A phenylalanine on a loop of the target is the most distinctive residue of this site, with one helix of the starting binder gathered around its ring. The target is a NirD/YgiW/YdeI family stress tolerance protein from Thioalkalivibrio sp., and the binder is an 81-residue minibinder. All structures and effects on binding described here are computed, not measured.

Target sequence: MTKTNALILTSLLALSAAAPLHADDATTKTVGEVYEERAALEGQQVMVQGEVVKVNAGIMQRNFIHVQDGSGDVLHETNNLVITSQDVAAVGDSVHVTGTVVVDHDLGFGYFYPVLVEEASVTVAE

Starting binder sequence: QSIREIEEEFTAEVYTEGAKFMSQEDAKNLIKFFNHIIEEFNLTDEDAEIMLEQLKKYMKQGDAEAMFLYLHQVKKELKNQ

Predicted starting complex, target first:
């Protein structure tokens, strides 16, 4: 009888572990807010909604997707958020993006992203 | 075309065509990256020319991100040889 309940306890532990992992844990932000708050958001999950305006697909074995939502400041270039993802998207798509904020990402030789949303899940709405 | 001529051509292209869409700092770093790959991996004239011609295509598109990503991919592939 003592051996049989080990699998049941393992299942209960898995259920408990699942409870802390909610989609609600990702903080909803605008593109402009991600830029402004990037130091505080670094390493955290965010959710952003916007339109895909540029894609560099399949480079470095992932897609570089640019998303805008009308927030931020064009003159300071805080209106355009770069996302990395294995998911596909096309220019003109409306998307929901969830991923990890990375600050001051050096692509190499001093080509910096002030902020990037890495390893994102990208869901096309239309 | 010699390695030196290829490096000089890329530099000239970056400061003429690249200057239309990238910062002076990005232009300098892109040239440094291109030359680094040629020199560090001892590229042949033929391979350096292939890299130059692909970068010129991205330059016509005005896409600095694509140029840096391409050089990163080339460097990664050369390291894995």
């Amino acid at each position: 009888m003592t051996k049989t309940n080990a699998l049941i306890l393992t299942s209960l532990l898995a259920l408990s572990a699942a409870a802390p992992l909610h989609a609600d844990d990702a903080t909803t932000k605008t593109v402009g807010e991600v830029y402004e708050e990037r130091a505080a958001l670094e390493g955290q999950q965010v959710m952003v909604q916007g339109e895909v305006v540029k894609v560099n697909a399949g480079i470095m074995q992932r897609n570089f997707i640019h998303v805008q939502d009308g927030s931020g400041d064009v003159l300071h270039e805080t209106n355009n958020l770069v996302i990395t993802s294995q998911d596909v998207a096309a220019v003109g798509d409306s998307v929901h993006v969830t991923g990890t904020v990375v600050v001051d990402h050096d692509l190499g030789f001093g080509y910096f992203y002030p902020v990037l949303v890495e390893e994102a899940s990208v869901t096309v709405a239309e | 075309q010699s390695i030196r001529e290829i490096e000089e051509e890329f530099t000239a292209e970056v400061y003429t065509e690249g200057a239309k869409f990238m910062s002076q700092e990005d232009a300098k770093n892109l040239i440094k990256f291109f030359n680094h790959i040629i020199e560090e991996f001892n590229l042949t004239d033929e391979d350096a020319e292939i890299m130059l011609e692909q970068l010129k295509k991205y330059m016509k598109q005005g896409d600095a991100e694509a140029m840096f990503l391409y050089l990163h991919q080339v460097k990664k592939e050369l390291k894995n040889q």

That phenylalanine, target F109, meets binder N29, K32, F33 and H36 on helix 2. On helix 4, binder F68, L69 and H72 cover a largely nonpolar patch of target I59, M60, F64, L107 and Y111. Binder D63 and E65 face polar groups on target K54, N56, H66 and Y113. Every change is made in the binder, and each variant is compared with the parent sequence, the best design up to that point.

F33W + L69A is predicted to be damaging, and the binder no longer settles into a reliable pose. In the parent, F33 rests on target F109 and L69 lies against target I59, M60, F64 and L107. Alanine may leave a cavity and tryptophan may crowd the loop, but their effects cannot be separated.

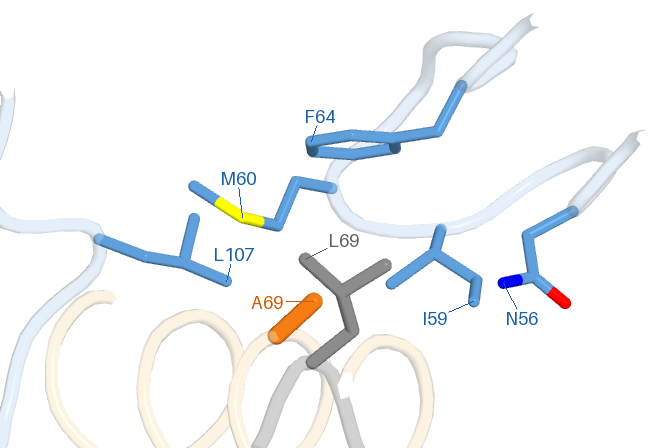
L69A beside target I59, M60, F64 and L107, with the old side chain in gray, the new one in orange and target residues in blue. Dashes in these pictures mark polar contacts in a single prediction; the discussion ignores those that don't recur across predictions.

A64M + Q73N is predicted to be tolerated, with computed binding about level. On helix 4, M64 leans on target Y111, which alanine only grazed, while binder D26 loses its contact with that ring. N73, like the glutamine, hardly reaches target M60. The parent sequence is retained.

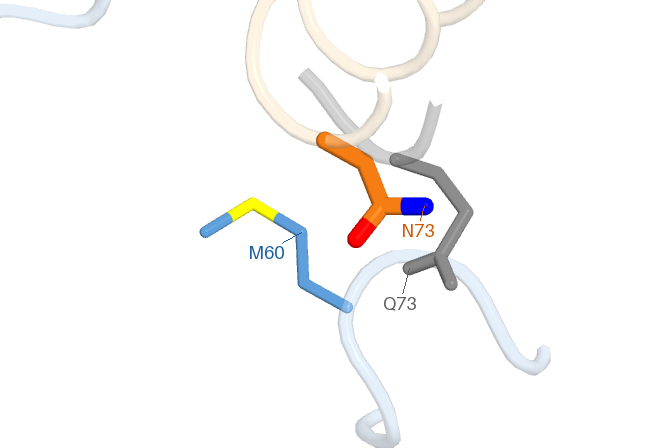
Q73N with target M60.

With H72F, computed binding goes up. The histidine lies against target M60 and L107 and hydrogen-bonds to the L107 backbone. Phenylalanine gives up that bond, keeps both nonpolar contacts and adds G108, while binder K32 leaves target F109. A hydrophobic ring appears to suit this patch better than a polar one, and the change is carried forward.

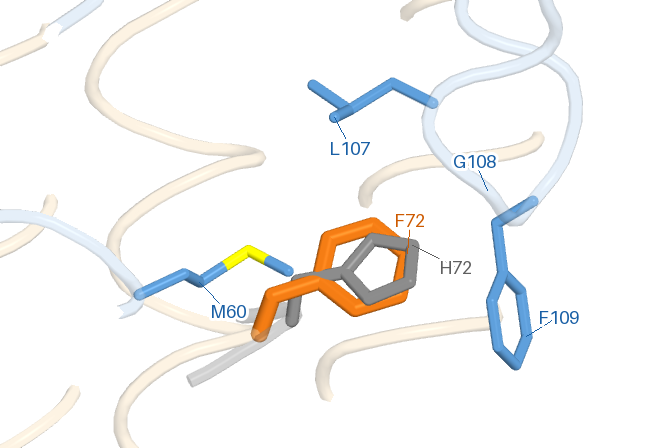
H72F among target M60, L107, G108 and F109.

N29K + F72Q lowers computed binding. K29 still touches target F109, but its backbone hydrogen bond moves from F109 to G110. Q72 keeps M60 and L107 and loses G108. Binder E65 gains a salt bridge to target K54 while leaving F64 and Y111. Losing the hydrophobic ring is a plausible cost, though position 29 may share the responsibility.

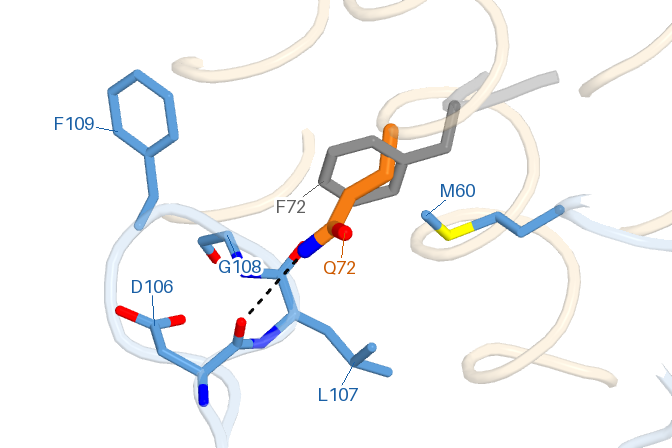
F72Q with target M60, L107, G108 and F109.

E65N + Q73L is predicted to be damaging. E65 hydrogen-bonds to target N56, H66 and Y113, and the shorter, neutral asparagine keeps only the bond to Y113. L73 spreads over target I59, M60, R62 and F64, but the pose shifts and binder L69 and F72 both leave target L107. The new nonpolar contacts apparently do not make up for what is lost.

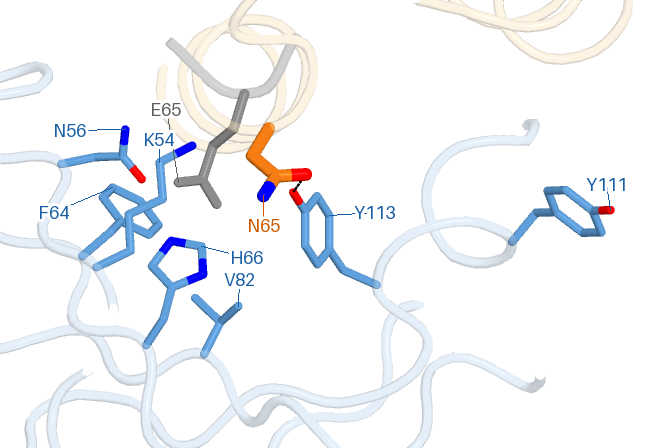
E65N with target K54, N56, H66 and Y113.

For D63Y + F68Y, computed binding goes down sharply, and no dependable pose emerges. D63, in the loop before helix 4, forms a salt bridge with target K54 and a hydrogen bond with N56 in the parent, while F68 sits against target Y111. Removing the charge is a likely cause, although the hydroxyl added at 68 may also matter.

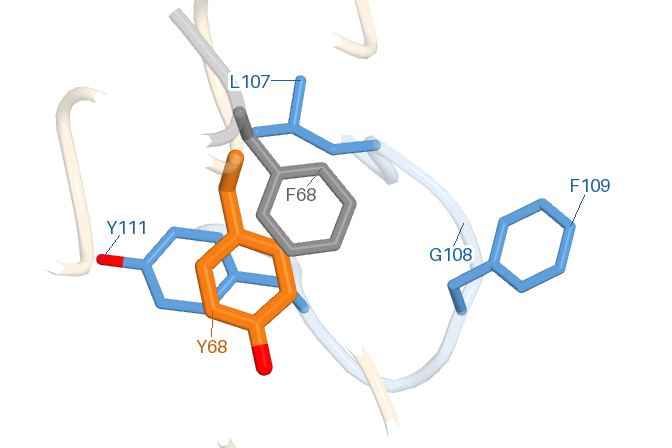
F68Y near target F109 and Y111.

E65I alone is predicted to be severely damaging, again leaving the binder's placement uncertain. Isoleucine cannot hydrogen-bond to target N56, H66 or Y113 through its side chain. The glutamate also touches target F64 and Y111, but its polar end seems to matter more than its nonpolar surface.

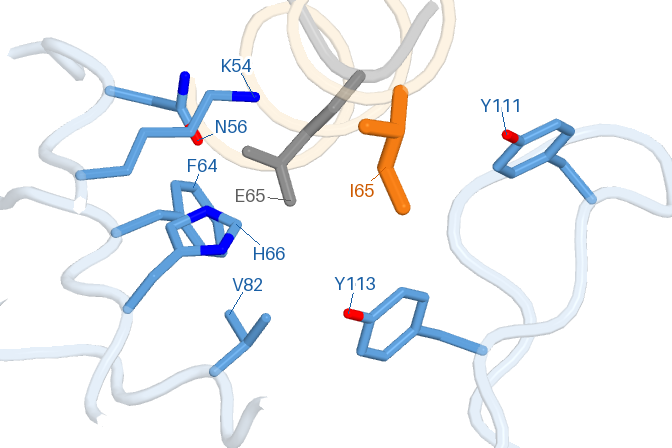
E65I with target N56, F64, H66, Y111 and Y113.

D26K + K79E is predicted to be advantageous and enters the parent sequence. On helix 2, K26 touches target Y111 as the aspartate did, and position 79 on helix 4 makes no lasting target contact with either residue. Binder E65 leaves target F64, and L69 leaves L107. These contacts do not explain the gain, and neither change can be credited individually.

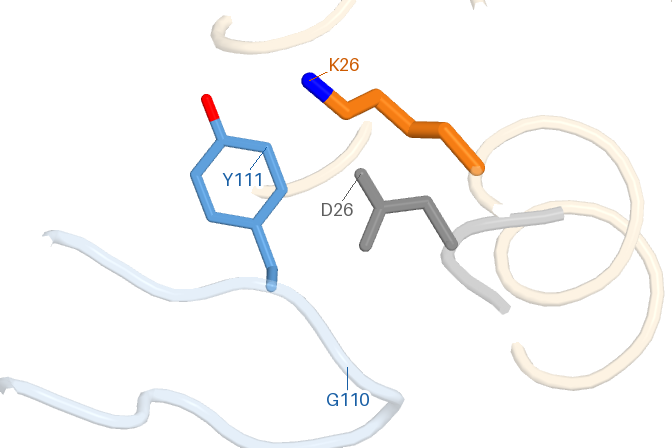
D26K beside target G110 and Y111.

Computed binding goes up markedly with F33L + K76E, and both changes are kept. L33 takes over the contact with target F109. On helix 4, E76 brushes target M60 and Q61, where the lysine had no consistent partner. Leucine may fit the F109 ring more comfortably, and the charge reversal may help, but the contacts change little for so large an effect.

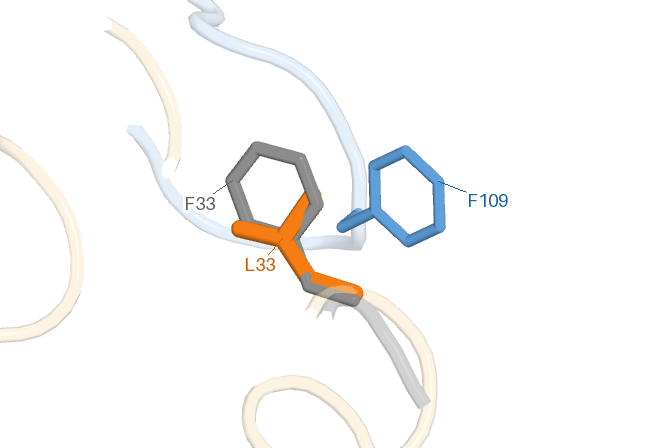
F33L against target F109.

E65S + F68Y is predicted to be damaging. In the current parent, E65 forms a salt bridge with target K54 as well as its hydrogen bonds to N56, H66 and Y113. Serine retains only a hydrogen bond to K54, whereas Y68 still rests on target Y111. The thinner polar network is the likelier cause, in line with E65I.

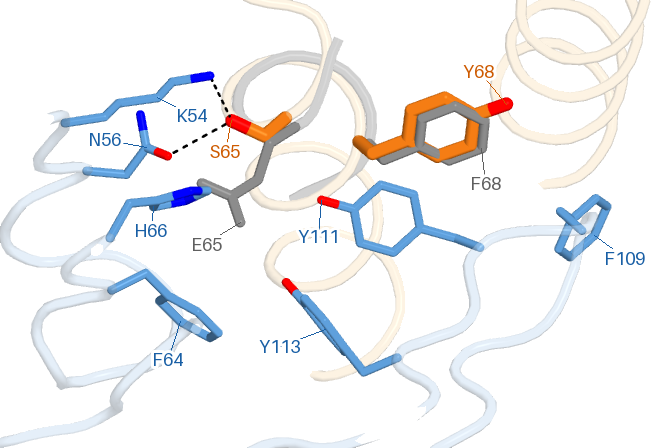
E65S + F68Y with target K54, N56, H66, Y111 and Y113.

L69M sends computed binding steeply down. The leucine now sits against target I59 and F64; methionine keeps I59, leaves F64 and extends to L107, Y111 and Y113. Binder D63 loses its hydrogen bond to target N56, and F72 loses M60. The longer side chain seems to unseat neighboring interactions even as it reaches more of the target.

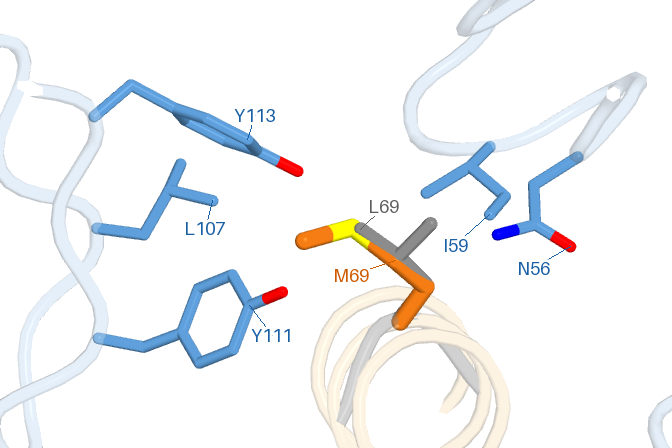
L69M with target I59, L107, Y111 and Y113, the old binder overlaid on the new pose.

N29T is also predicted to be damaging. Threonine still touches target F109 but lacks the asparagine's hydrogen bond to its backbone. The shorter side chain probably cannot reach, which suggests that this bond helps hold helix 2 to the loop.

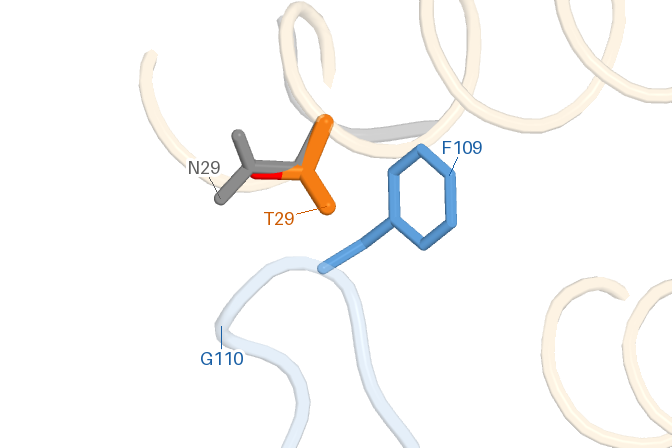
N29T beside target F109 and G110.

With Q1M + L33F, computed binding goes down. Position 1, at the binder's N-terminus, has no stable target contact before or after, and the restored F33 meets target F109 just as leucine does. Position 33 is therefore the more probable source, suggesting that leucine contributes to the gain from F33L + K76E.

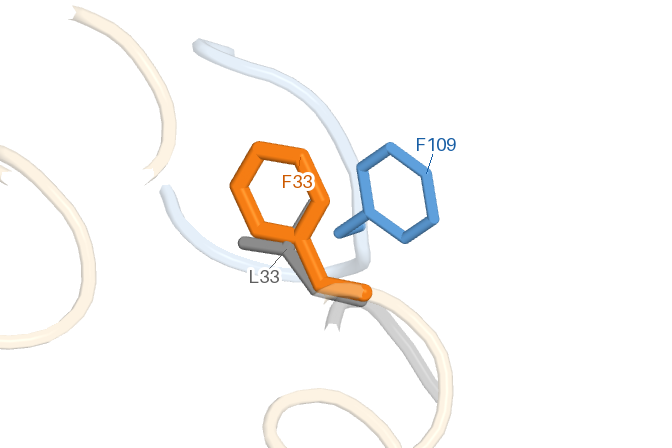
L33F against target F109.

D63Y + F68H is predicted to be strongly damaging. Y63 loses the salt bridge to target K54 and the hydrogen bond to N56, which it now only skims. H68 stays on target Y111 and adds a hydrogen bond to it, while binder F72 leaves target M60. Both variants containing D63Y fare very poorly, pointing to the aspartate, although both also alter F68.

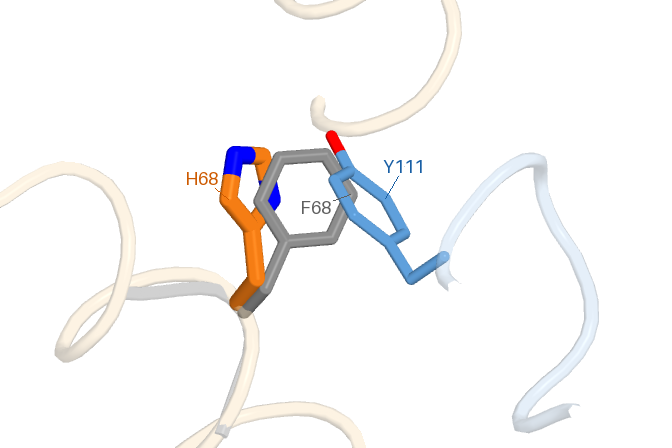
F68H with target Y111, the old binder overlaid on the new pose.

L69F + Y70F produces a large drop in computed binding. F69 keeps target I59 and F64 and adds M60, L107, Y111 and Y113, while its helix 4 neighbor at 70 loses a faint contact with I59. The hydrogen bonds from binder D63 to target N56 and from Q73 to the M60 backbone disappear. The resemblance to L69M suggests a poor fit at 69, though Y70F may contribute.

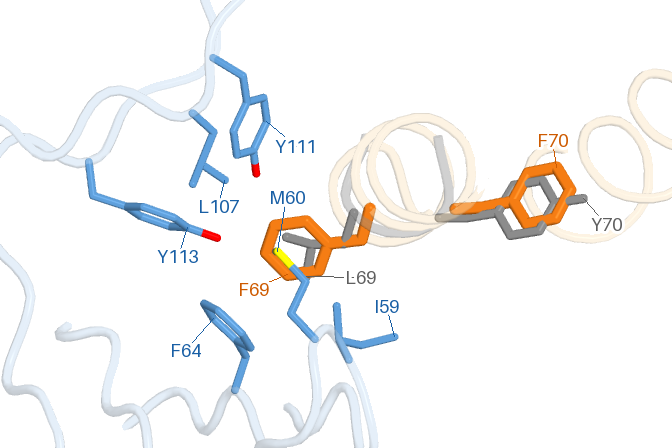
L69F + Y70F with target I59, M60, F64, L107, Y111 and Y113.

Computed binding goes down with L33I. Isoleucine touches target F109 as leucine does, and binder K75 gains a contact with the same ring, so the contacts give no clear reason. Branching close to the backbone may suit the helix or the fit against F109 less well.

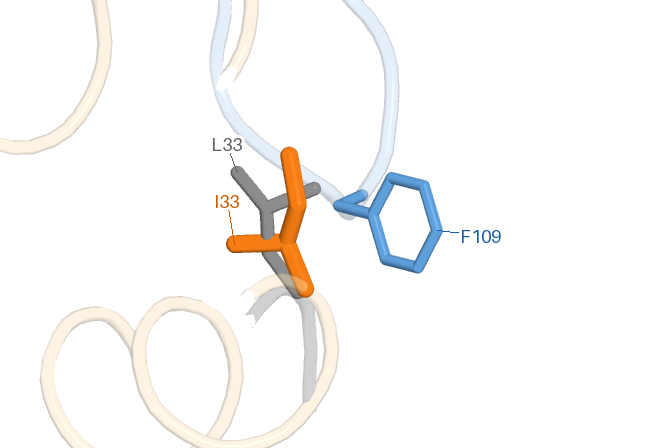
L33I against target F109.

The best design overall is the parent sequence carrying D26K + F33L + H72F + K76E + K79E. Its computed binding is far above that of the starting binder, and its interface is predicted with confidence.

Final binder sequence: QSIREIEEEFTAEVYTEGAKFMSQEKAKNLIKLFNHIIEEFNLTDEDAEIMLEQLKKYMKQGDAEAMFLYLFQVKEELENQ

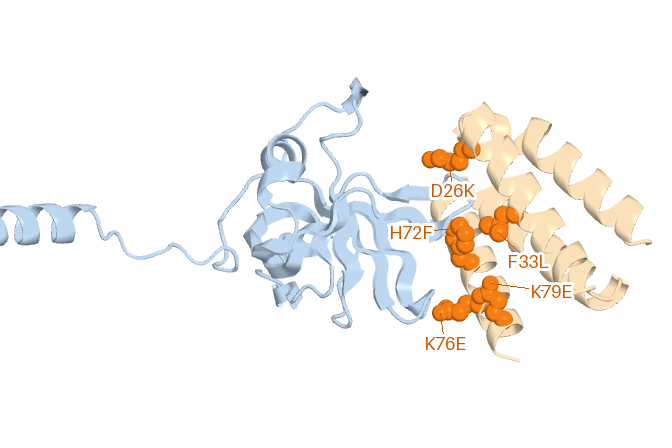
The final complex, with the target in pale blue, the binder in pale orange and side chains that differ from the start as orange spheres.

Against this target, the predictions favor an acidic pair beside well-fitted hydrophobic side chains. Binder E65 supplies the charge and reach to engage target K54, N56, H66 and Y113, and D63 supports it at K54 and N56. Over the nonpolar patch, they favor leucine at 69 against target I59 and F64, and phenylalanine at 72 against M60, L107, G108 and Y111. Binder F68 rests on Y111 and Q73 bonds to the M60 backbone, though neither is tested alone. At target F109, they favor asparagine at 29 for its backbone hydrogen bond and leucine at 33, flanked by K32 and H36. Binder K26, E76 and E79 accompany predicted gains, but their individual roles are unresolved.

The predictions argue against removing either acid, placing a polar side chain at 72, shortening N29, or exchanging the leucines at 33 and 69 for other hydrophobic residues. Extra contact is best avoided where it costs the hydrogen bonds that appear to position the binder.